# Side-chain swaps in a minibinder against an AraC family transcriptional regulator

The target was an AraC family transcriptional regulator from Pseudomonadota.

Target sequence: MNLRPFPLLLAGLLLVLGPNARAADAPAAETTATATTTTAAAAPTPTPTAGLDQRIQDVKAEVIQLNRDLLVLEEELLFPAGTQVALFVSMDVGKMFALDSLQVKLDDKLVASHLYTPKEVSALHRGGVQRVYLGNLRAGQHELVAFFTGQGPHDRDYKRGTTIKFDKGREPQYIELRIKDSMGKLQPEFDVKLWQ

Starting binder: SLVDQIEALLEEAFDLLAKREKILHAFGGSYEKLKKDPKAFREFMYLKSENKKRNDQIFDLLDEIDAALSGGPPSEAALARRARRAQ

Modelled complex:
């Protein structure tokens, strides 16, 4: 049974103010909110809406994790080759960012080139994960180069790239190209995750 | 609430995923060996179907939350997904 792409859900990134209980697992993402109106009285008291917003963000993070794990397991069932490599795209950015294009090279070979429709962008905003390449790599060291273009608030154009060197083992390698906007930065950038 | 329902479905979905991983682990991580055991393979595929069911339900509830927060109707993608699932 072929894996169907999961319809992308979870429109919008709710900005998470401050770290939650999971903050220790990632490199320090500077979610420095530059709040210009803060009295120095205390940490913000959660409002009912703010508490619900946090729970929704936590749920979205878990949904992304579940779908990542499901995709990995499903790819191993359908394509159980030790040389396999699969590339996925996800977004964890504010709703005002619109992804326009993606290009990916593996070892200087173009393996993915995609122009996004509004429906695809909406689905990515909802926490969906899109497979953009399925192929094979020999064991050894490889280089991934990725670029995206998009538009943010106030019609600001973004063009960002990343270069990652990684070692391919004898197991399938899954690479998530996450486009992420660190809290308080308002600048989408690649956050690349490697999975096995 | 909708969030409570999603949290419960997530717990169930991760439990189902863990059961599938445990079955595969019993065969040394080899789908080739797993496929040759009809009983284990049928259980693995049953659990896969149950995982998909929970995942679809989670996305439906997330669409409801998104619609409630935006005040708008369900998106075309959500409606299309619901239509495909009904078939």
């Amino acid at each position: 049974m072929n894996l169907r792409p999961f319809p992308l859900l979870l429109a919008g990134l709710l900005l998470v103010l401050g770290p939650n209980a999971r903050a220790a697992d990632a490199p320090a993402a500077e979610t420095t909110a530059t709040a210009t109106t803060t009295t120095a009285a205390a940490a913000p008291t959660p409002t009912p809406t703010a508490g619900l917003d946090q729970r929704i963000q936590d749920v979205k993070a878990e949904v992304i994790q579940l779908n990542r794990d499901l995709l990995v397991l499903e790819e191993e069932l359908l394509f159980p080759a030790g040389t396999q490599v699969a590339l996925f795209v996800s977004m964890d950015v504010g709703k005002m960012f619109a992804l326009d294009s993606l290009q990916v090279k593996l070892d200087d070979k173009l393996v993915a080139s995609h122009l996004y429709t509004p429906k695809e962008v909406s689905a990515l905003h909802r926490g969906g994960v899109q497979r953009v390449y399925l192929g094979n790599l020999r064991a050894g060291q490889h280089e991934l180069v990725a670029f995206f273009t998009g538009q943010g608030p106030h019609d600001r154009d973004y063009k960002r790239g990343t270069t990652i060197k990684f070692d391919k083992g004898r197991e399938p390698q899954y690479i998530e190209l996450r486009i992420k906007d660190s809290m308080g930065k308002l600048q989408p950038e690649f956050d690349v995750k490697l999975w096995q | 609430s909708l969030v409570d329902q999603i949290e419960a479905l997530l717990e169930e979905a991760f439990d189902l995923l863990a059961k599938r991983e445990k079955i595969l682990h019993a065969f040394g991580g080899s789908y080739e060996k797993l496929k040759k055991d009809p009983k284990a393979f049928r259980e693995f595929m049953y659990l896969k179907s149950e995982n998909k069911k929970r995942n679809d339900q989670i996305f439906d509830l997330l669409d409801e939350i998104d619609a409630a927060l935006s005040g708008g109707p369900p998106s075309e993608a959500a409606l299309a997904r619901r239509a495909r699932r009904a078939q």

All structures and binding outcomes here were predicted computationally, and none was measured in an assay.

## G to L at position 28, N to V at position 51

After these swaps, the binder was predicted to hold the target more tightly than the starting design did. In a binder loop, G28 had made no steady contact, whereas leucine reached the target's W195. V51, like the asparagine before it, lay against target L70, a natural partner for a nonpolar side chain. The binder also shifted, gaining contacts with target K119 and E120 but losing salt bridges to R126 and K95. Either swap could have been responsible, and both entered the parent sequence, the best design so far.

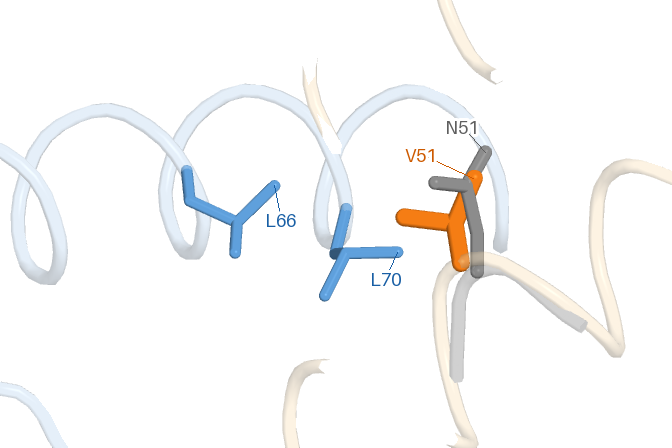
N to V at position 51 near target L66 and L70, old binder overlaid on the new pose, with the old side chain gray, the new orange and target residues blue. Throughout, dashed lines are the polar contacts of just the one model drawn; a bond that most other predictions lack is treated as absent in the text.

## A to D at position 18, V to A at position 51

This pair yielded a mutant predicted to grip far less firmly than the parent sequence. No reliable pose emerged, so its contacts were unknown. Aspartate may have fitted poorly where A18 had nestled against target G128, or the shortened residue 51 may have lost target L70.

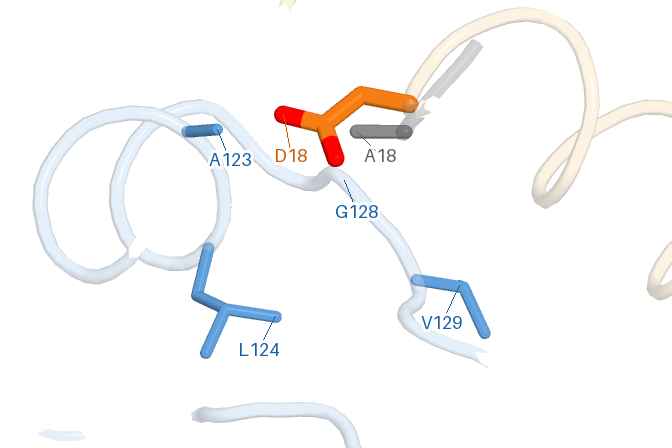
A to D at position 18, overlaid on the parent's pose near target A123, L124, G128 and V129.

## H to L at position 25, F to K at position 59

With these swaps, predicted binding got much better. H25 had touched target V129 and hydrogen-bonded to E176. Leucine gave up that bond, kept both neighbors and added target F88, plausibly suiting this largely hydrophobic patch. In the binder's third helix, K59 traded phenylalanine's packing against target V63 and N67 for a hydrogen bond to N67. Both swaps were carried forward, their separate contributions unresolved.

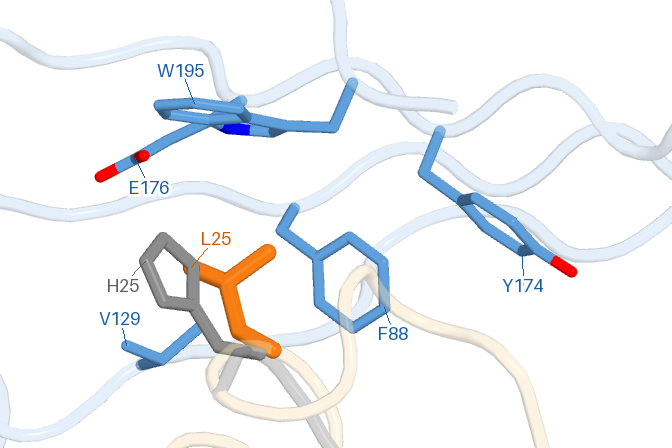
H to L at position 25, with target F88, V129, Y174, E176 and W195.

## K to A at position 59

Following this swap, the mutant was expected to bind about as tightly as the parent sequence. Alanine lost the hydrogen bond to target N67 and formed nothing steady in its place. That bond therefore seemed dispensable, hinting that L25 had supplied the previous gain. The parent kept K59.

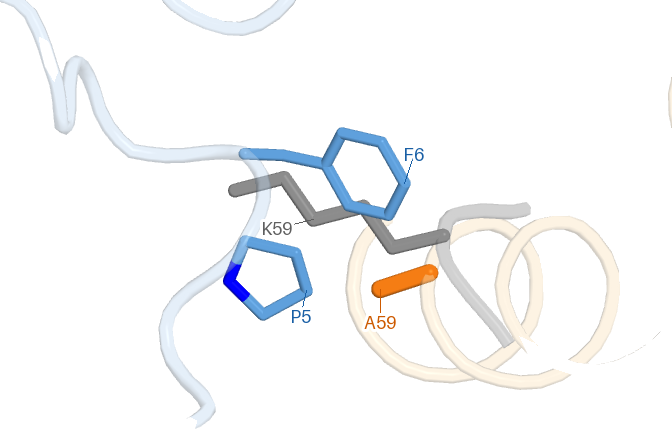
K to A at position 59, old binder overlaid on the new pose, with target P5 and F6.

## N to H at position 55, D to F at position 66

After these swaps, the modelled hold was about as tight as the parent's. Histidine preserved N55's packing against target L66 and L70, but touched N67 without hydrogen-bonding to it. Binder F66 only grazed target K60, which aspartate had held in a salt bridge. Neither polar link appeared essential, though the swaps could have offset each other. Neither was kept.

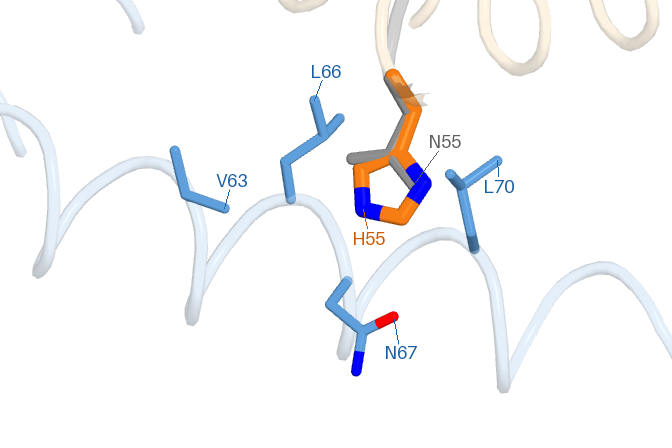
N to H at position 55, with target V63, L66, N67 and L70.

## D to N at position 4, E to F at position 21

These swaps gave a binder predicted to grip about as firmly as the parent sequence. N4 replaced a salt bridge to target R55 with a hydrogen bond. E21 had touched target V129 and R131 while sitting near the like-charged E76. Phenylalanine removed that charge and added target L73 and F88, but binder R20, K22 and Y31 lost polar contacts. Gains and losses may have cancelled, and the parent stood.

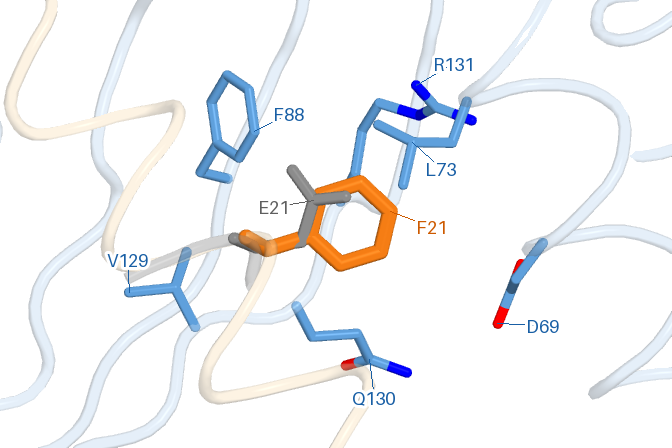
E to F at position 21, with target D69, L73, F88, V129, Q130 and R131.

## D to S at position 15, K to Y at position 59

Here, predicted binding got worse. D15 had formed a salt bridge with target R126, whereas the short, neutral serine only brushed A123 and R126. Y59 still hydrogen-bonded to target N67 and added packing against it and V63. The missing salt bridge was a plausible cause, although a cost from tyrosine could not be excluded.

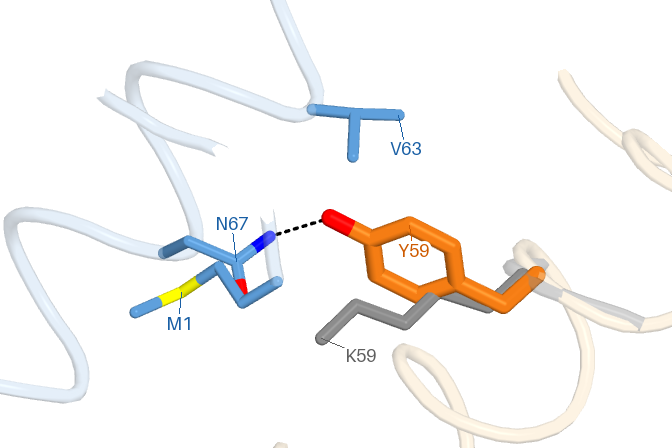
K to Y at position 59, with target M1, V63 and N67.

## E to N at position 21

Following this swap, the binder was expected to bind more tightly than the parent sequence. Asparagine removed the negative charge near target E76 and hydrogen-bonded to the backbone of V129, while binder L24 gained target L73 and L25 gained W195. Phenylalanine had also removed the charge, without a net gain in its paired mutant, so the small amide's backbone bond probably mattered. N21 joined the parent sequence.

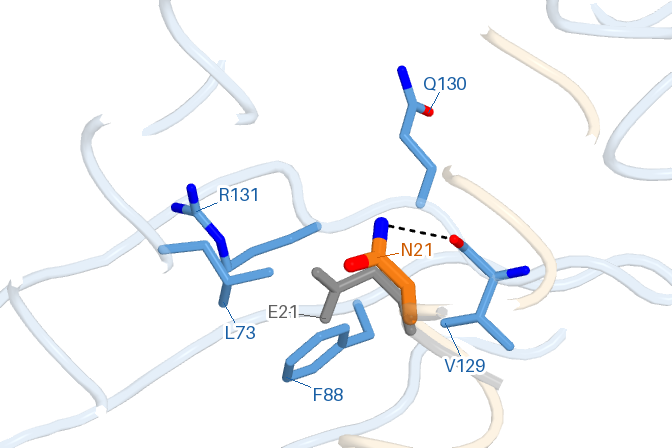
E to N at position 21, with target L73, F88, V129, Q130 and R131.

## F to E at position 14, A to V at position 18

After these swaps, the predicted hold was far looser than the parent's. F14 had rested against target E62, L66 and E120. Glutamate lost that packing and put a negative charge beside E120, a likely penalty. V18 kept alanine's backbone hydrogen bond to target V129 and touched more of the surrounding surface, but may have crowded it. Binder V3 and L10 also lost contacts.

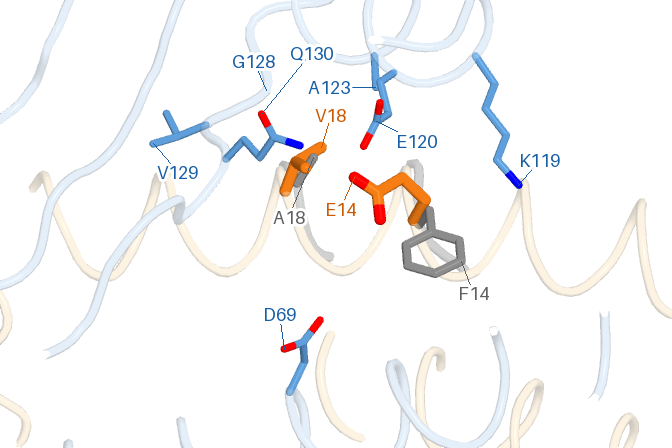
F to E at position 14 and A to V at position 18, with target D69, K119, E120, A123, G128, V129 and Q130.

## E to S at position 7, K to R at position 59

This mutant was computed to grip far less firmly than the parent sequence. It had no dependable pose to inspect. E7 had formed a salt bridge with target R55, which serine could not reproduce, whereas K59 by now scarcely reached target N67. That made E7 the more obvious suspect, though arginine was never tested alone.

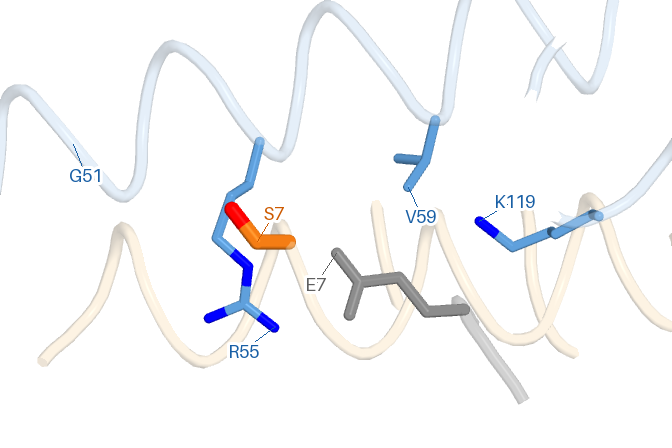
E to S at position 7, overlaid on the parent's pose near target G51, R55, V59 and K119.

## A to E at position 18, N to W at position 21

With this pair, predicted binding got much worse. E18 still touched target G128, and W21 spread across D69, L73, F88, Q130 and R131, yet both positions lost their hydrogen bonds to the V129 backbone. The larger residues may have kept the binder's first helix from seating against this loop. Every replacement of A18 had accompanied a large predicted loss, though always alongside another swap.

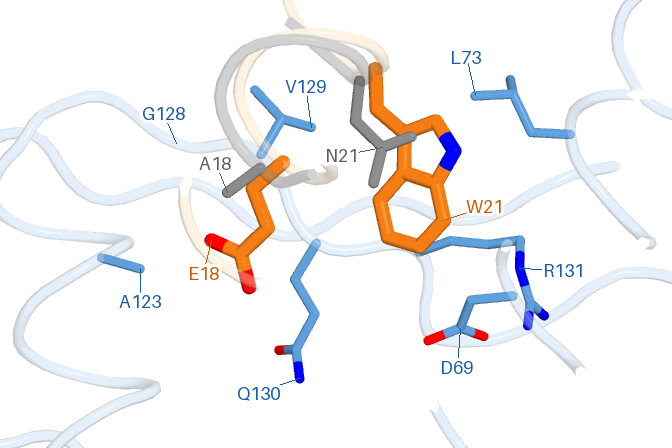
A to E at position 18 and N to W at position 21, with target D69, L73, A123, G128, V129, Q130 and R131.

## S to G at position 70

Following this swap, the binder was expected to bind about as tightly as the parent sequence. Neither serine nor glycine at this third-helix position made steady contact with the target, which likely explained the indifference. The parent kept S70.

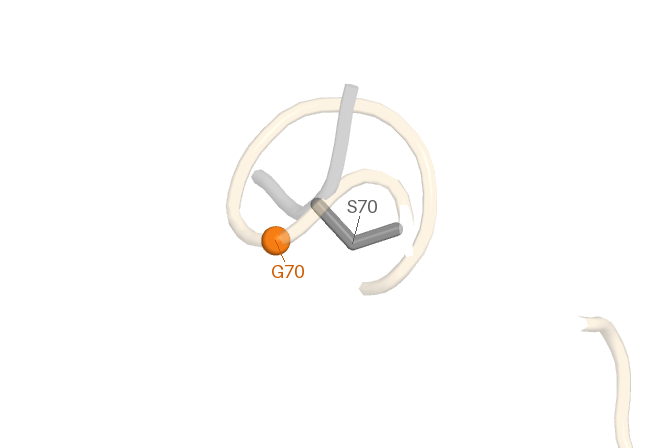
S to G at position 70, with no target residue close enough to draw.

## F to M at position 14, K to I at position 22

After these swaps, the modelled hold was looser than the parent's. Methionine kept target E62 and reached K119, but lost the ring's contacts with L66 and E120. I22 packed against target G128 and V129 but lacked lysine's hydrogen bond to the G127 backbone. Either loss could have mattered, so staying hydrophobic at position 14 was no guarantee.

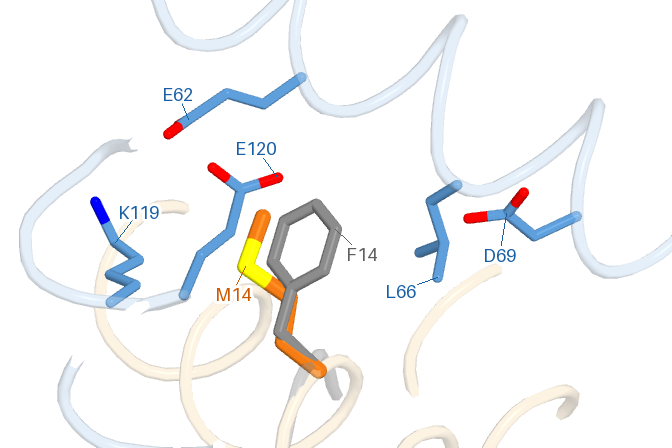
F to M at position 14, with target E62, L66, D69, K119 and E120.

## K to F at position 48

This swap yielded a binder predicted to grip far less firmly than the parent sequence. K48, in the third helix, had formed a salt bridge with target E74. Phenylalanine lay against L70 and E74 but could not complement the charge. The binder shifted, and distant contacts disappeared, including binder E11's salt bridge to target R126. The lysine thus seemed to help position the whole binder.

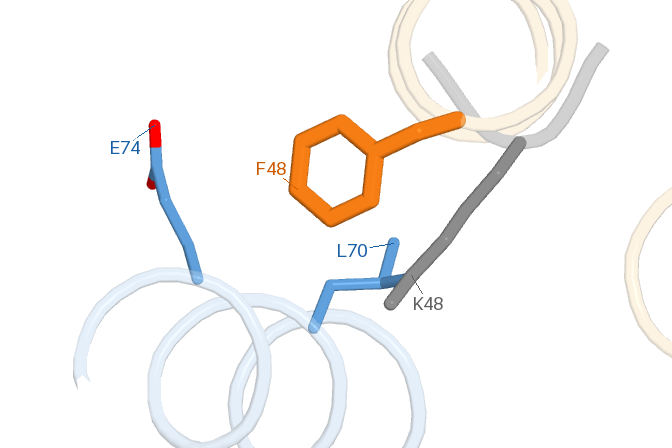
K to F at position 48, old binder overlaid on the new pose, with target L70 and E74.

## K to M at position 59

With this swap, predicted binding got worse. Lysine had only grazed target N67, and methionine did little more at V63 and N67. Elsewhere, binder V3 lost target I56 and L24 lost L73, while other contacts formed. Since alanine had been tolerated in an earlier parent, the local contacts did not explain this result.

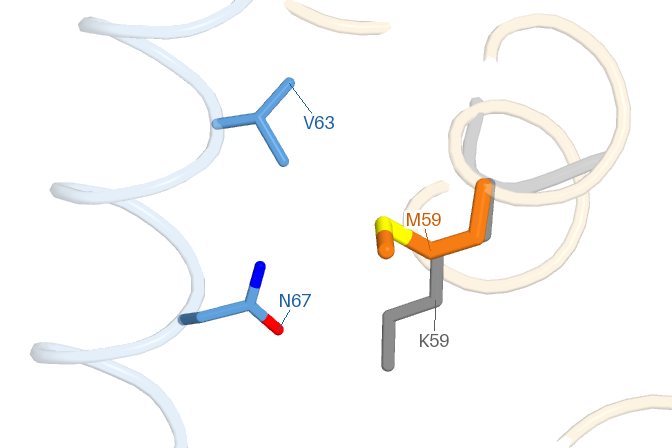
K to M at position 59, with target V63 and N67.

## The best design and what the target wants

The best design carried N21, L25, L28, V51 and K59, and was predicted to bind far better than the starting binder, with a confidently modelled interface.

Final binder: SLVDQIEALLEEAFDLLAKRNKILLAFLGSYEKLKKDPKAFREFMYLKSEVKKRNDQIKDLLDEIDAALSGGPPSEAALARRARRAQ

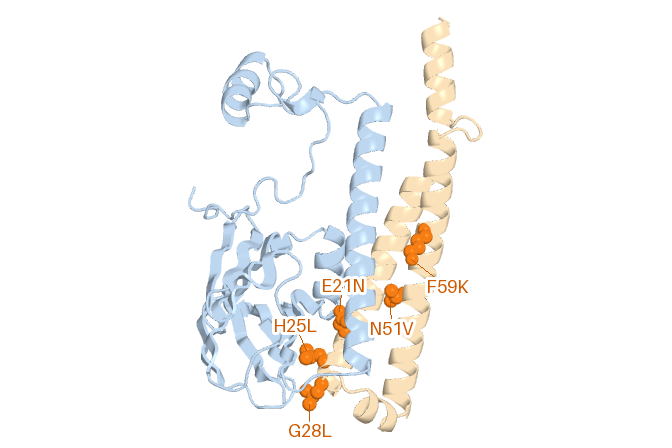
The final complex, with the target pale blue, the binder pale orange and side chains changed from the start as orange spheres.

The predictions favored nonpolar binder residues at the target's hydrophobic patches: L25 against F88, V129, Y174 and W195, L28 against W195, V51 against L70, and aromatic F14 against L66. Binder V3, I6, L10 and L62 covered the target helix from L52 to V63, but were never varied.

Along the target's G127 to V129 loop, the predictions favored a close fit, with a small A18 and with N21 and K22 hydrogen-bonding to the backbone. They also favored complementary charges: most clearly binder K48 opposite target E74, and more tentatively E7 opposite R55 and D15 opposite R126. Binder positions 4, 55, 66 and 70 appeared tolerant of the swaps tried, and position 59 accepted lysine or alanine better than methionine.

The predictions argued against enlarging position 18, placing tryptophan at 21, putting an acid at 14 beside target E120, or trading K48 for an aromatic ring, though only the last was tested alone. Touching more of the target did not by itself improve predicted binding.